The target is uridine kinase.

Target sequence: MIIIGIAGGTGSGKTTVARKIVERLPKDEVALISQDSYYNDTTHLTMDERRKLNFDHPSAFDWELFSKQISDLKNGKAIEQPTYSYIESNRLPETVHVEPKEVIIVEGILALYNKEMRDLMDLKIFVDADADDRLIRVIQRDIVERGRTVEMVLQRYEAVLKPMHQEFVEPTKQNADIIIPQGGHNKRAINLMCHYIERILLKRKNI

Starting minibinder sequence: SRAAIEASLEEDEAELETAEVGFANLIVLFEQHVARMRRDPGANPRIFRLAKRLLRRTQWYLRQARRELRETRRRLRAVRQ

Predicted complex (target, then binder):
Amino acid sequence: MIIIGIAGGTGSGKTTVARKIVERLPKDEVALISQDSYYNDTTHLTMDERRKLNFDHPSAFDWELFSKQISDLKNGKAIEQPTYSYIESNRLPETVHVEPKEVIIVEGILALYNKEMRDLMDLKIFVDADADDRLIRVIQRDIVERGRTVEMVLQRYEAVLKPMHQEFVEPTKQNADIIIPQGGHNKRAINLMCHYIERILLKRKNI
Amino acid sequence: SRAAIEASLEEDEAELETAEVGFANLIVLFEQHVARMRRDPGANPRIFRLAKRLLRRTQWYLRQARRELRETRRRLRAVRQ
């Protein structure tokens, strides 16, 4: 089993990179685990209290559950992955059953933040992009999907997203084995990464 | 092979066409927002400067997408003879 961590700021293209790797590999040999499933349970909070939470801060995530479930997969144990509602800002009662696979991809803005998580990983990737490029992608998505104004997105960026990225996400770049510049548009770097992963899988099968 | 090169270029063309439309649409929204903020004496100057910077960057990306689209179409004509 190979565990690959993929981090990068919001709008960096990290999810696109992860998806392209998954699409390149046999479907029965790879699983994708999103950090976004591991936000803390907020059942004890009112909706007003939930609206005030900083979901870009490391304390928003259940690192104990996350690291335990990745460790269980590494040891050949299936997991019941939590699910999360962005509407309710809370964990849902439903889970997703995930069997151990030859490749586990762990992706999220803070995937390389937690040391216990990093210690489980065989390959650590940071998907990099200029702050303005990331913000343009966030605006395109949020205007289309959430009906937000440009001003609302820019105000939240300056108040929350930018400081959280600078303090907690960007420094984790130095934890990576590989940095992919230009996000999901760097087809050459993504292709080389996919070839590398395929070669590692072939070597492990031949042992 | 020649067919694999043509298929790759056709995918690049489709991606660039999608990007061109997306950037053009976003430029319209930024222009409207910048114009509104320019008329508003209470506008936050940091947000106004950021919006103008993003407008300029998106305009640059639109120009690059159009350049790359022309080159991709030129290559397609050459491959197709």
């Amino acid at each position: 089993m190979i565990i690959i961590g993929i981090a990068g700021g919001t709008g960096s293209g990290k999810t696109t990179v992860a998806r392209k790797i998954v699409e390149r590999l046999p479907k029965d040999e790879v699983a994708l685990i999103s950090q976004d499933s591991y936000y803390n349970d907020t059942t004890h909070l009112t909706m007003d209290e939930r609206r005030k939470l900083n979901f870009d801060h490391p304390s928003a995530f259940d690192w104990e559950l996350f690291s335990k479930q990745i460790s269980d997969l590494k040891n050949g144990k299936a997991i019941e992955q939590p699910t999360y509602s962005y509407i309710e800002s809370n964990r849902l009662p439903e889970t997703v059953h995930v069997e151990p696979k030859e490749v586990i991809i762990v992706e999220g803005i803070l995937a390389l933040y937690n040391k216990e998580m990093r210690d489980l990983m065989d390959l650590k990737i940071f998907v990099d992009a200029d702050a303005d490029d990331r913000l343009i992608r966030v605006i395109q998505r949020d205007i289309v999907e959430r009906g937000r104004t440009v001003e609302m997105v820019l105000q939240r960026y300056e108040a929350v997203l930018k400081p959280m990225h600078q303090e907690f996400v960007e420094p984790t770049k130095q934890n990576a084995d590989i940095i992919i510049p230009q996000g999901g548009h760097n087809k050459r770097a993504i292709n080389l990464m996919c070839h590398y992963i395929e070669r590692i899988l072939l070597k492990r099968k031949n042992i | 092979s020649r067919a694999a090169i043509e298929a790759s270029l056709e995918e690049d063309e489709a991606e660039l066409e999608t990007a061109e439309v997306g950037f053009a649409n976003l430029i319209v929204l930024f222009e409207q927002h910048v114009a509104r903020m320019r008329r508003d004496p209470g506008a936050n100057p940091r947000i106004f400067r950021l919006a103008k910077r993003l407008l300029r960057r998106t305009q640059w990306y639109l120009r690059q997408a159009r350049r790359e689209l022309r080159e991709t179409r030129r290559r397609l004509r050459a491959v197709r003879q």

All structures and binding outcomes described here come from a predictive model, not from experiment.

## Variant 1

With p.Arg36Lys + p.Arg57Pro, the binder is predicted to bind more weakly than the starting design. In its first helix, Arg36 forms a salt bridge with target Glu151 that lysine does not maintain. In its second, Arg57 pairs with target Asp130 and Asp133 and lies against Asp132 and Ile136, whereas proline keeps only the Ile136 contact. Lost charge pairing and proline's tendency to distort helices may both contribute. The starting sequence remains the working design.

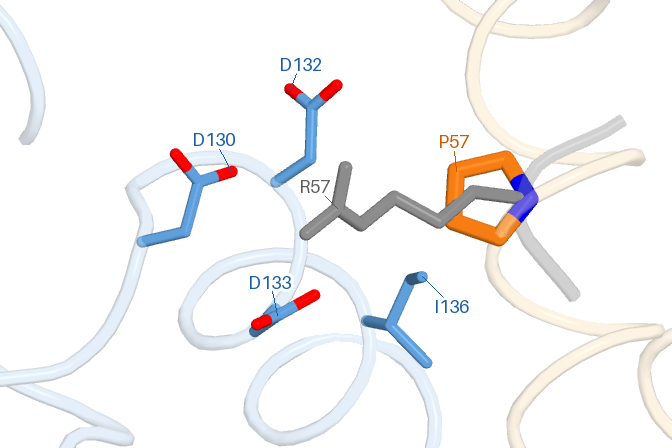
The p.Arg57Pro site, with the old side chain in gray, the new one in orange, and target Asp130, Asp132, Asp133 and Ile136 in blue. Only one of the repeated predictions is pictured each time, with dashes for its possible hydrogen bonds; the description keeps to bonds found in a majority of the models.

## Variant 2

The pair p.Phe30Leu + p.Leu54Met is predicted to improve binding. Binder Phe30, in the first helix, rests on target Ile139 and Val150, while the smaller leucine only grazes Val150. In the second helix, Met54 meets the same target residues as Leu54: Asp132, Leu135 and Ile136. Flexible methionine may fit this largely nonpolar patch more comfortably, but the contacts do not explain the gain, and neither mutation is tested alone. Both enter the working design.

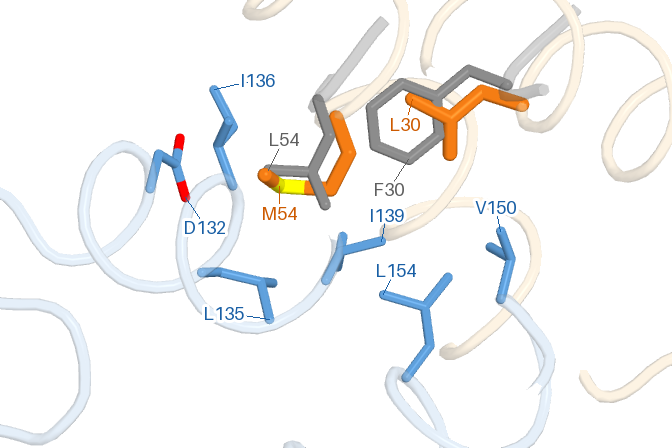
Mutations p.Leu54Met + p.Phe30Leu beside target Asp132, Leu135, Ile136, Ile139 and Val150.

## Variant 3

By the model, p.Ala51Trp + p.Arg53Lys makes the binder far less likely to bind. In the working design's second helix, Ala51 lightly touches target Leu154 and Arg53 forms a salt bridge with target Asp132. The variant cannot be placed reliably on the target, so its contacts are unknown. Tryptophan may be too bulky for the space alanine occupies, although lysine could also pair less well than arginine.

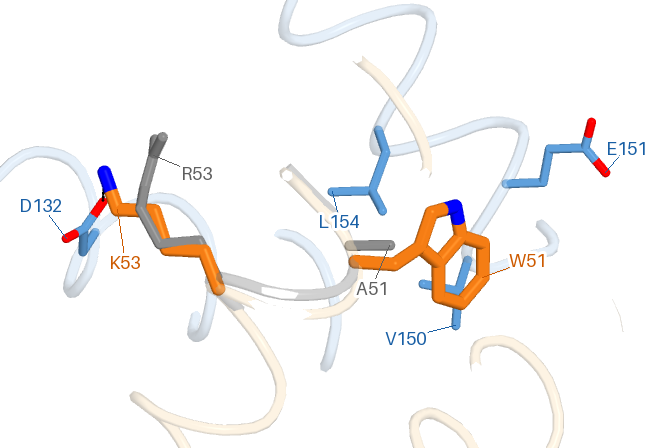
Mutations p.Ala51Trp + p.Arg53Lys with target Asp132, Val150, Glu151 and Leu154.

## Variant 4

Combining p.Leu29Val + p.Met54Lys is predicted to impair binding severely. Beforehand, binder Leu29 contacts target Ile143, and binder Met54 covers target Asp132, Leu135 and Ile136; afterwards, the model finds no dependable arrangement. Despite the nearby aspartate, burying lysine's charge against two hydrophobic residues is probably costly, and the shorter valine may fall short of Ile143.

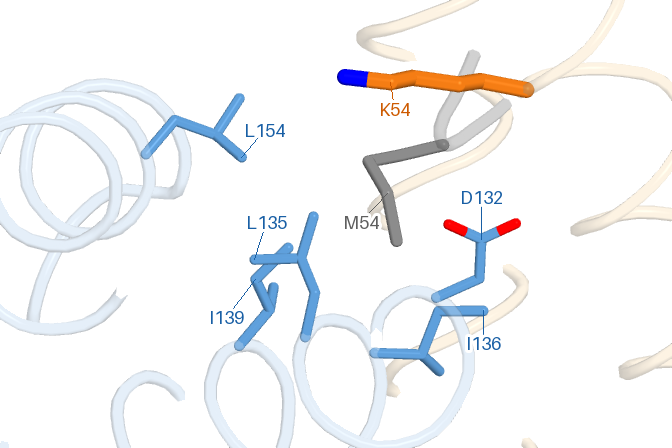
The p.Met54Lys site among target Asp132, Leu135, Ile136, Ile139 and Leu154.

## Variant 5

The variant p.Glu15Ser + p.Arg57Pro is predicted to bind worse than the working design. Serine removes the salt bridge from binder position 15 to target Lys187. Pro57 touches target Asp132 but gives up arginine's pairing with Asp130 and Asp133. Binder Arg53 and Leu29 also lose their partners, while binder Gly22 and Leu26 gain contacts with target Gln140 and Ile136, respectively. This suggests a shifted interface that fails to compensate for the missing charges.

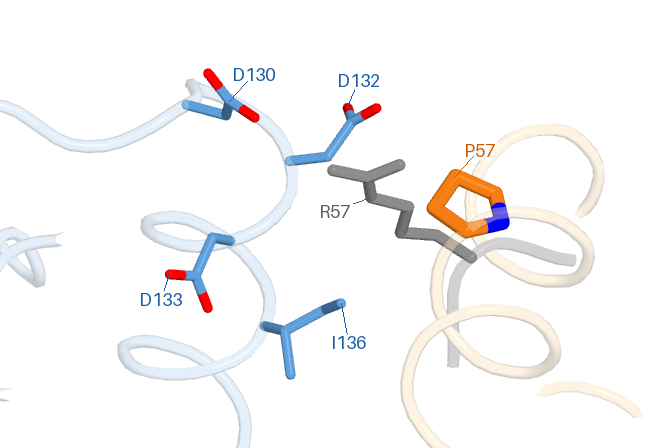
Mutation p.Arg57Pro opposite target Asp130, Asp132, Asp133 and Ile136.

## Variant 6

Much weaker binding is predicted for p.Asp12Tyr + p.Met54Ser. The salt bridge between binder Asp12 and target Lys187 gives way to a glancing tyrosine contact. Where Met54 sits firmly against the target, serine only brushes Leu135, Ile136, Ile139 and Leu154. A small polar side chain probably leaves this hydrophobic patch underfilled, though the lost salt bridge may share responsibility.

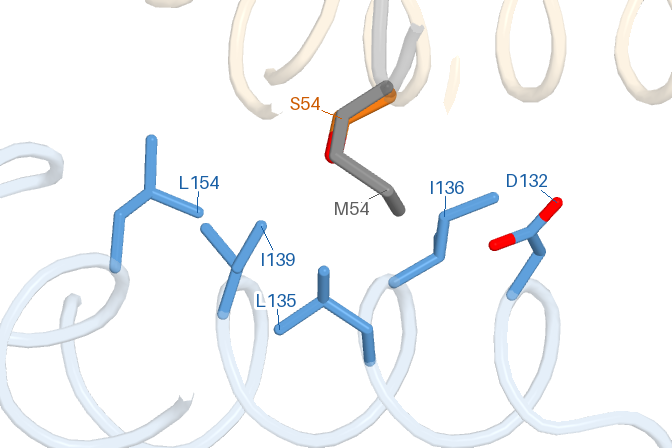
The p.Met54Ser site with target Asp132, Leu135, Ile136, Ile139 and Leu154.

## Variant 7

A binder carrying p.Glu15Asp + p.Leu29Gly is predicted to bind far worse. Asp15 retains the negative charge but, being one carbon shorter, scarcely reaches target Lys187, and the salt bridge disappears. Gly29 has no side chain to replace leucine against target Ile143. Glycine may also destabilize the first helix, which carries both mutations.

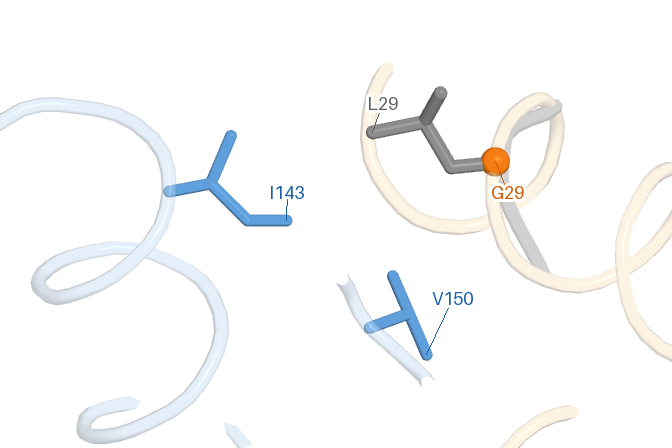
Mutation p.Leu29Gly near target Ile143 and Val150.

## Variant 8

With p.Arg36Lys + p.Arg57Lys, predicted binding is essentially unchanged. Binder Lys36 loses the salt bridge to target Glu151. Binder Lys57 loses those to target Asp130 and Asp133 but still lies along Asp132 and Ile136. The pairing of binder Arg46 with target Glu158 also lapses. These bridges thus appear dispensable when the positive charges remain, which points to proline as the likelier liability in variant 1. Neither lysine is carried forward.

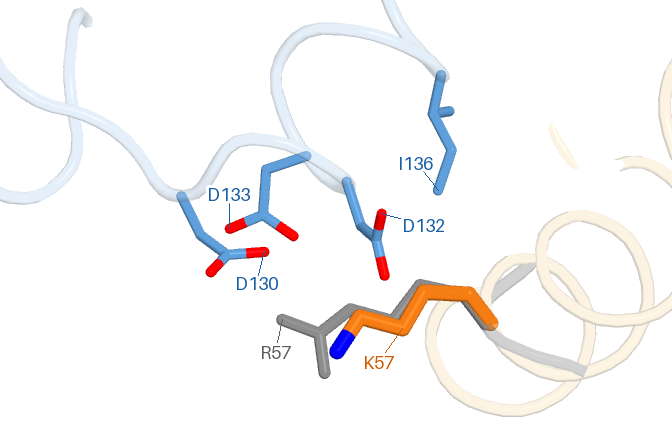
The p.Arg57Lys site facing target Asp130, Asp132, Asp133 and Ile136.

## Variant 9

The mutations p.Leu26Met + p.Leu30Tyr are predicted to impair binding greatly. Both original leucines in the first helix touch the target only lightly. Their replacements make closer contact, Met26 with target Ile139 and Gln140, and Tyr30 with target Ile139 and Val150, so the contacts alone do not account for the result. Crowding between the larger side chains, or burial of the tyrosine hydroxyl, is a possible cause.

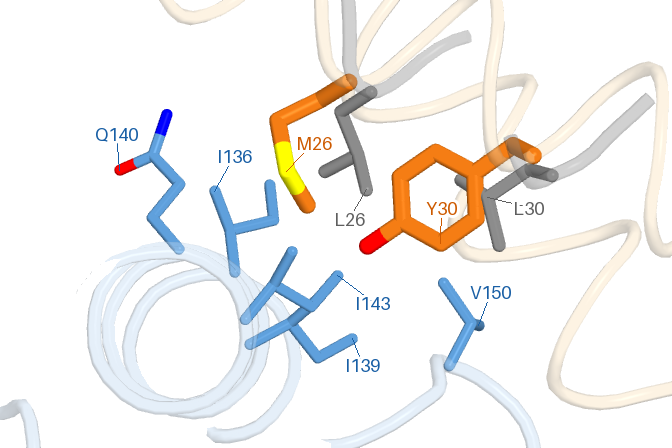
Mutations p.Leu26Met + p.Leu30Tyr alongside target Ile136, Ile139, Gln140, Ile143 and Val150.

## Variant 10

Introducing p.Leu26Ser + p.Met54Gln leaves the binder much less likely to bind, by the model. In the working design, Leu26 skims target Ile136, Ile139, Gln140 and Ile143, while Met54 occupies the neighboring patch around target Leu135. The variant yields no trustworthy complex. Glutamine is close to methionine in length, so added polarity at both positions is a more plausible explanation than size alone.

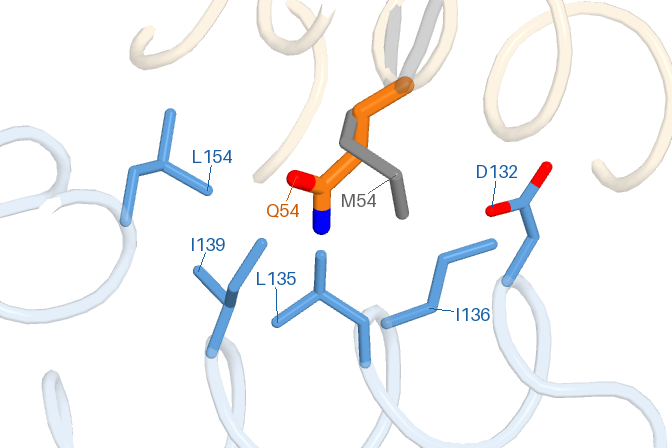
Mutation p.Met54Gln, overlaid on the working design's pose, with target Asp132, Leu135, Ile136, Ile139 and Leu154.

## Variant 11

The combination p.Met54Tyr + p.Tyr61His is predicted to bind far more weakly. Binder Tyr54 keeps methionine's partners and adds a hydrogen bond to target Asp132. Binder His61 preserves the hydrogen bond to target Asp133 but loses tyrosine's packing against Asp133 and Ile136. Along the same helix, Ile47 parts from target Glu158, and Leu50 from target Leu135 and Tyr157. A rigid ring at position 54 may prop the helix away, though its effect cannot be separated from that of histidine.

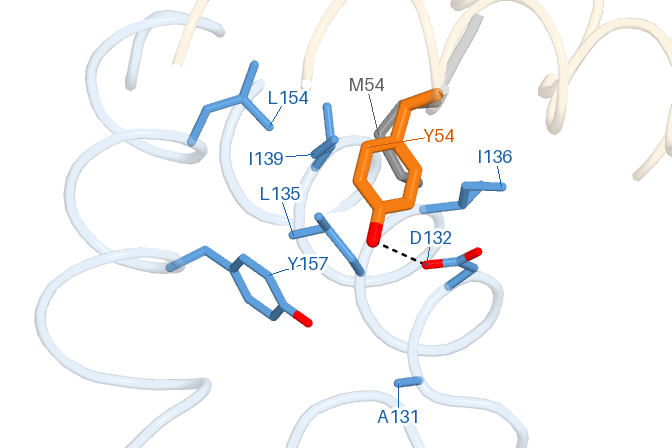
The p.Met54Tyr site with target residues including Asp132, Leu135, Ile136 and Tyr157.

## Variant 12

For p.Leu26Asp + p.Arg57Ala, the model predicts much worse binding. No reliable bound structure emerges, so any explanation rests on the original contacts. Aspartate at binder position 26 would bring a charge close to target Ile136, Ile139 and Ile143. Alanine at position 57 would give up arginine's salt bridges along with the positive charge and reach that lysine preserves in variant 8.

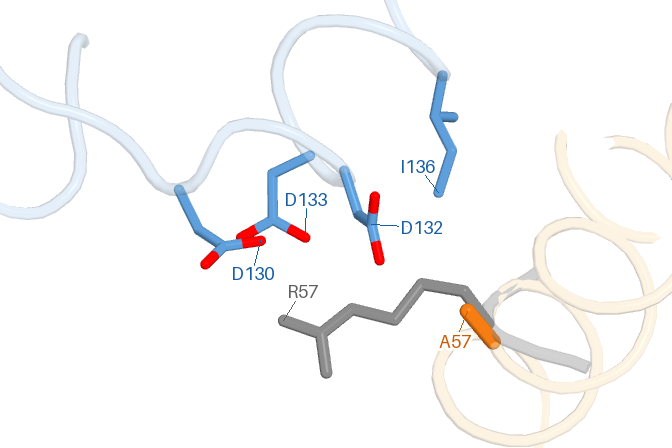
Mutation p.Arg57Ala, superimposed on the working design's pose, with target Asp130, Asp132, Asp133 and Ile136.

## Variant 13

The variant p.Glu31Lys + p.His33Leu is predicted to bind more tightly. Binder position 31 makes no persistent target contact with either side chain. Leu33, like the histidine it replaces in the first helix, rests against target Val150 and Glu151, while binder Leu29 loses its contact with target Ile143. Leucine may better suit the valine and the nonpolar stem of the glutamate, and Lys31 may help through overall charge near an acidic site. Neither contribution is isolated, and both mutations join the working design.

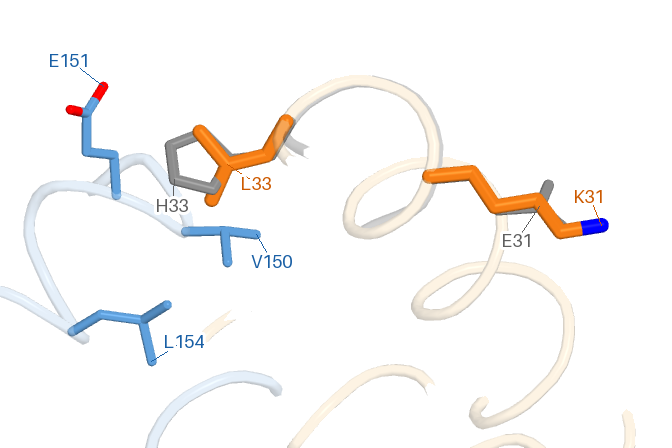
Mutations p.His33Leu + p.Glu31Lys shown with target Val150, Glu151 and Leu154.

## Variant 14

Against this updated design, p.Leu26Lys + p.Tyr61Gln is predicted to impair binding sharply. Binder Leu26 contacts target Ile139; lysine extends to Ile136 and Gln140 as well, hydrogen bonding to the latter. Binder Gln61 offers a hydrogen bond to target Asp133 in place of tyrosine's packing against Asp133 and Ile136. Target Ile136 also exchanges binder Met54 for Arg57, which loses its current salt bridge to target Asp132. The new hydrogen bonds probably cannot offset a charge among isoleucines and a missing aromatic ring.

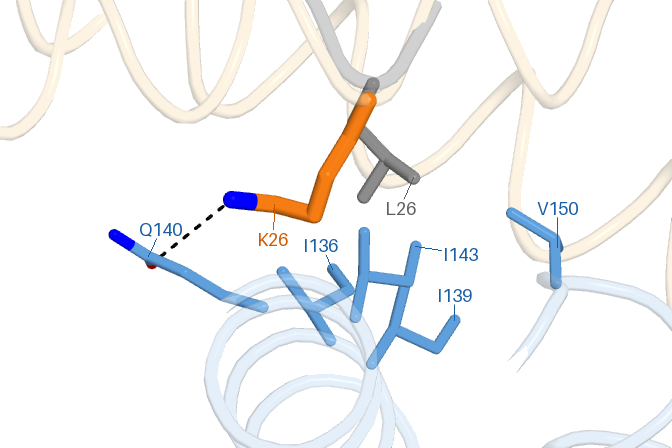
The p.Leu26Lys site beside target Ile136, Ile139, Gln140, Ile143 and Val150.

## Variant 15

With p.Asp12Glu + p.Ala51Glu, the design is far less likely to bind, by the model. Binder Glu12 fails to keep aspartate's salt bridge to target Lys187, and the bridge from binder Glu15 goes too. Glu51 presses more closely on target Leu154 than alanine does, while binder Ile47 loses that contact. The new carboxylate at position 51 also approaches target Glu151, so repulsion plausibly compounds the lost pairings.

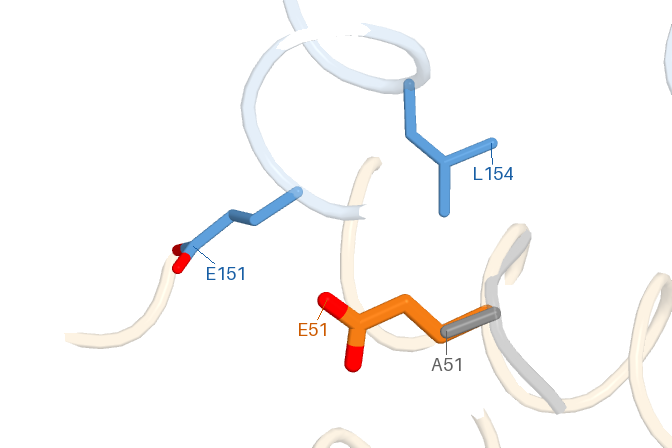
Mutation p.Ala51Glu next to target Glu151 and Leu154.

## Variant 16

The pair p.Met54Ile + p.Ala78Glu is predicted to bind about as well as the working design. Binder Ile54 retains target Asp132 and Leu135 but releases Ile136, which binder Arg57 picks up while losing its salt bridge to Asp132. Position 78, near the binder's C terminus, has no lasting target contact before or after. Another medium-sized hydrophobic residue thus seems acceptable at position 54, but neither mutation is retained.

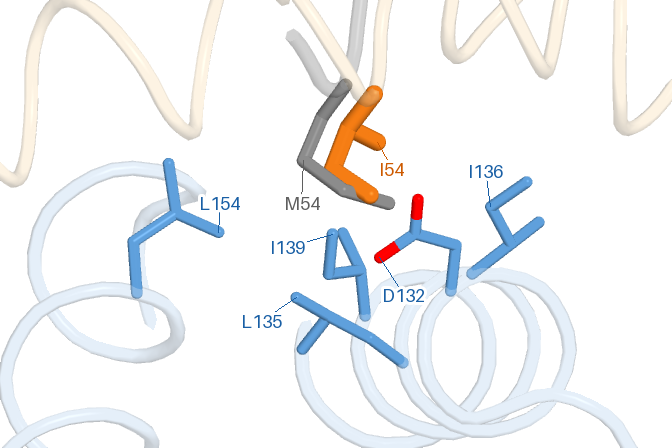
The p.Met54Ile site amid target Asp132, Leu135, Ile136, Ile139 and Leu154.

## What the predictions favor

The best design is variant 13, which carries p.Phe30Leu + p.Glu31Lys + p.His33Leu + p.Leu54Met and is predicted to bind far better than the starting design.

Final sequence: SRAAIEASLEEDEAELETAEVGFANLIVLLKQLVARMRRDPGANPRIFRLAKRMLRRTQWYLRQARRELRETRRRLRAVRQ

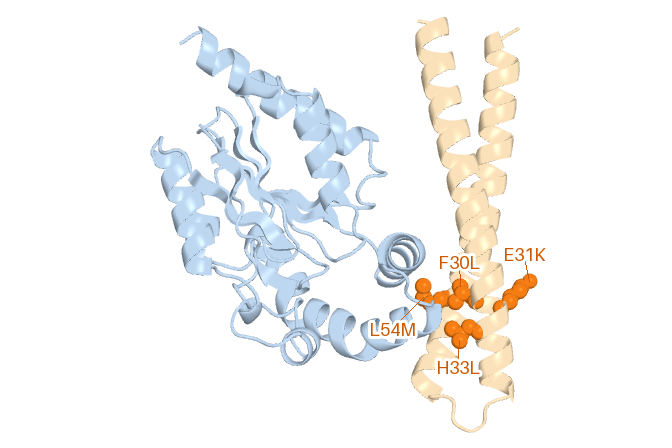
The final complex, with the target in pale blue, the binder in pale orange, and side chains that differ from the start as orange spheres.

The predictions favor medium-sized nonpolar side chains over the target's helical surface formed by Leu135, Ile136, Ile139, Val150 and Leu154. The binder covers this area with Phe23, Leu26, Leu29 and Leu33 from its first helix, and with Ile47, Leu50, Met54 and Tyr61 from its second. The preferred designs have methionine or isoleucine at position 54, leucine at 30, a small alanine at 51 and tyrosine at 61.

Around this core, they favor complementary charges: binder Asp12 and Glu15 face target Lys187, binder Arg36 faces target Glu151, and binder Arg53 and Arg57 face the acidic cluster around target Asp132. Lysine appears tolerable at positions 36 and 57.

Because the mutations come in pairs, individual liabilities remain inferences. With that caution, the predictions argue against polar or charged residues at binder positions 26 and 54, bulky aromatics at 30, 51 and 54, shorter side chains at 29, an acid at 51, and proline or alanine at 57. An added hydrogen bond does not appear to make up for a poorly fitted hydrophobic core.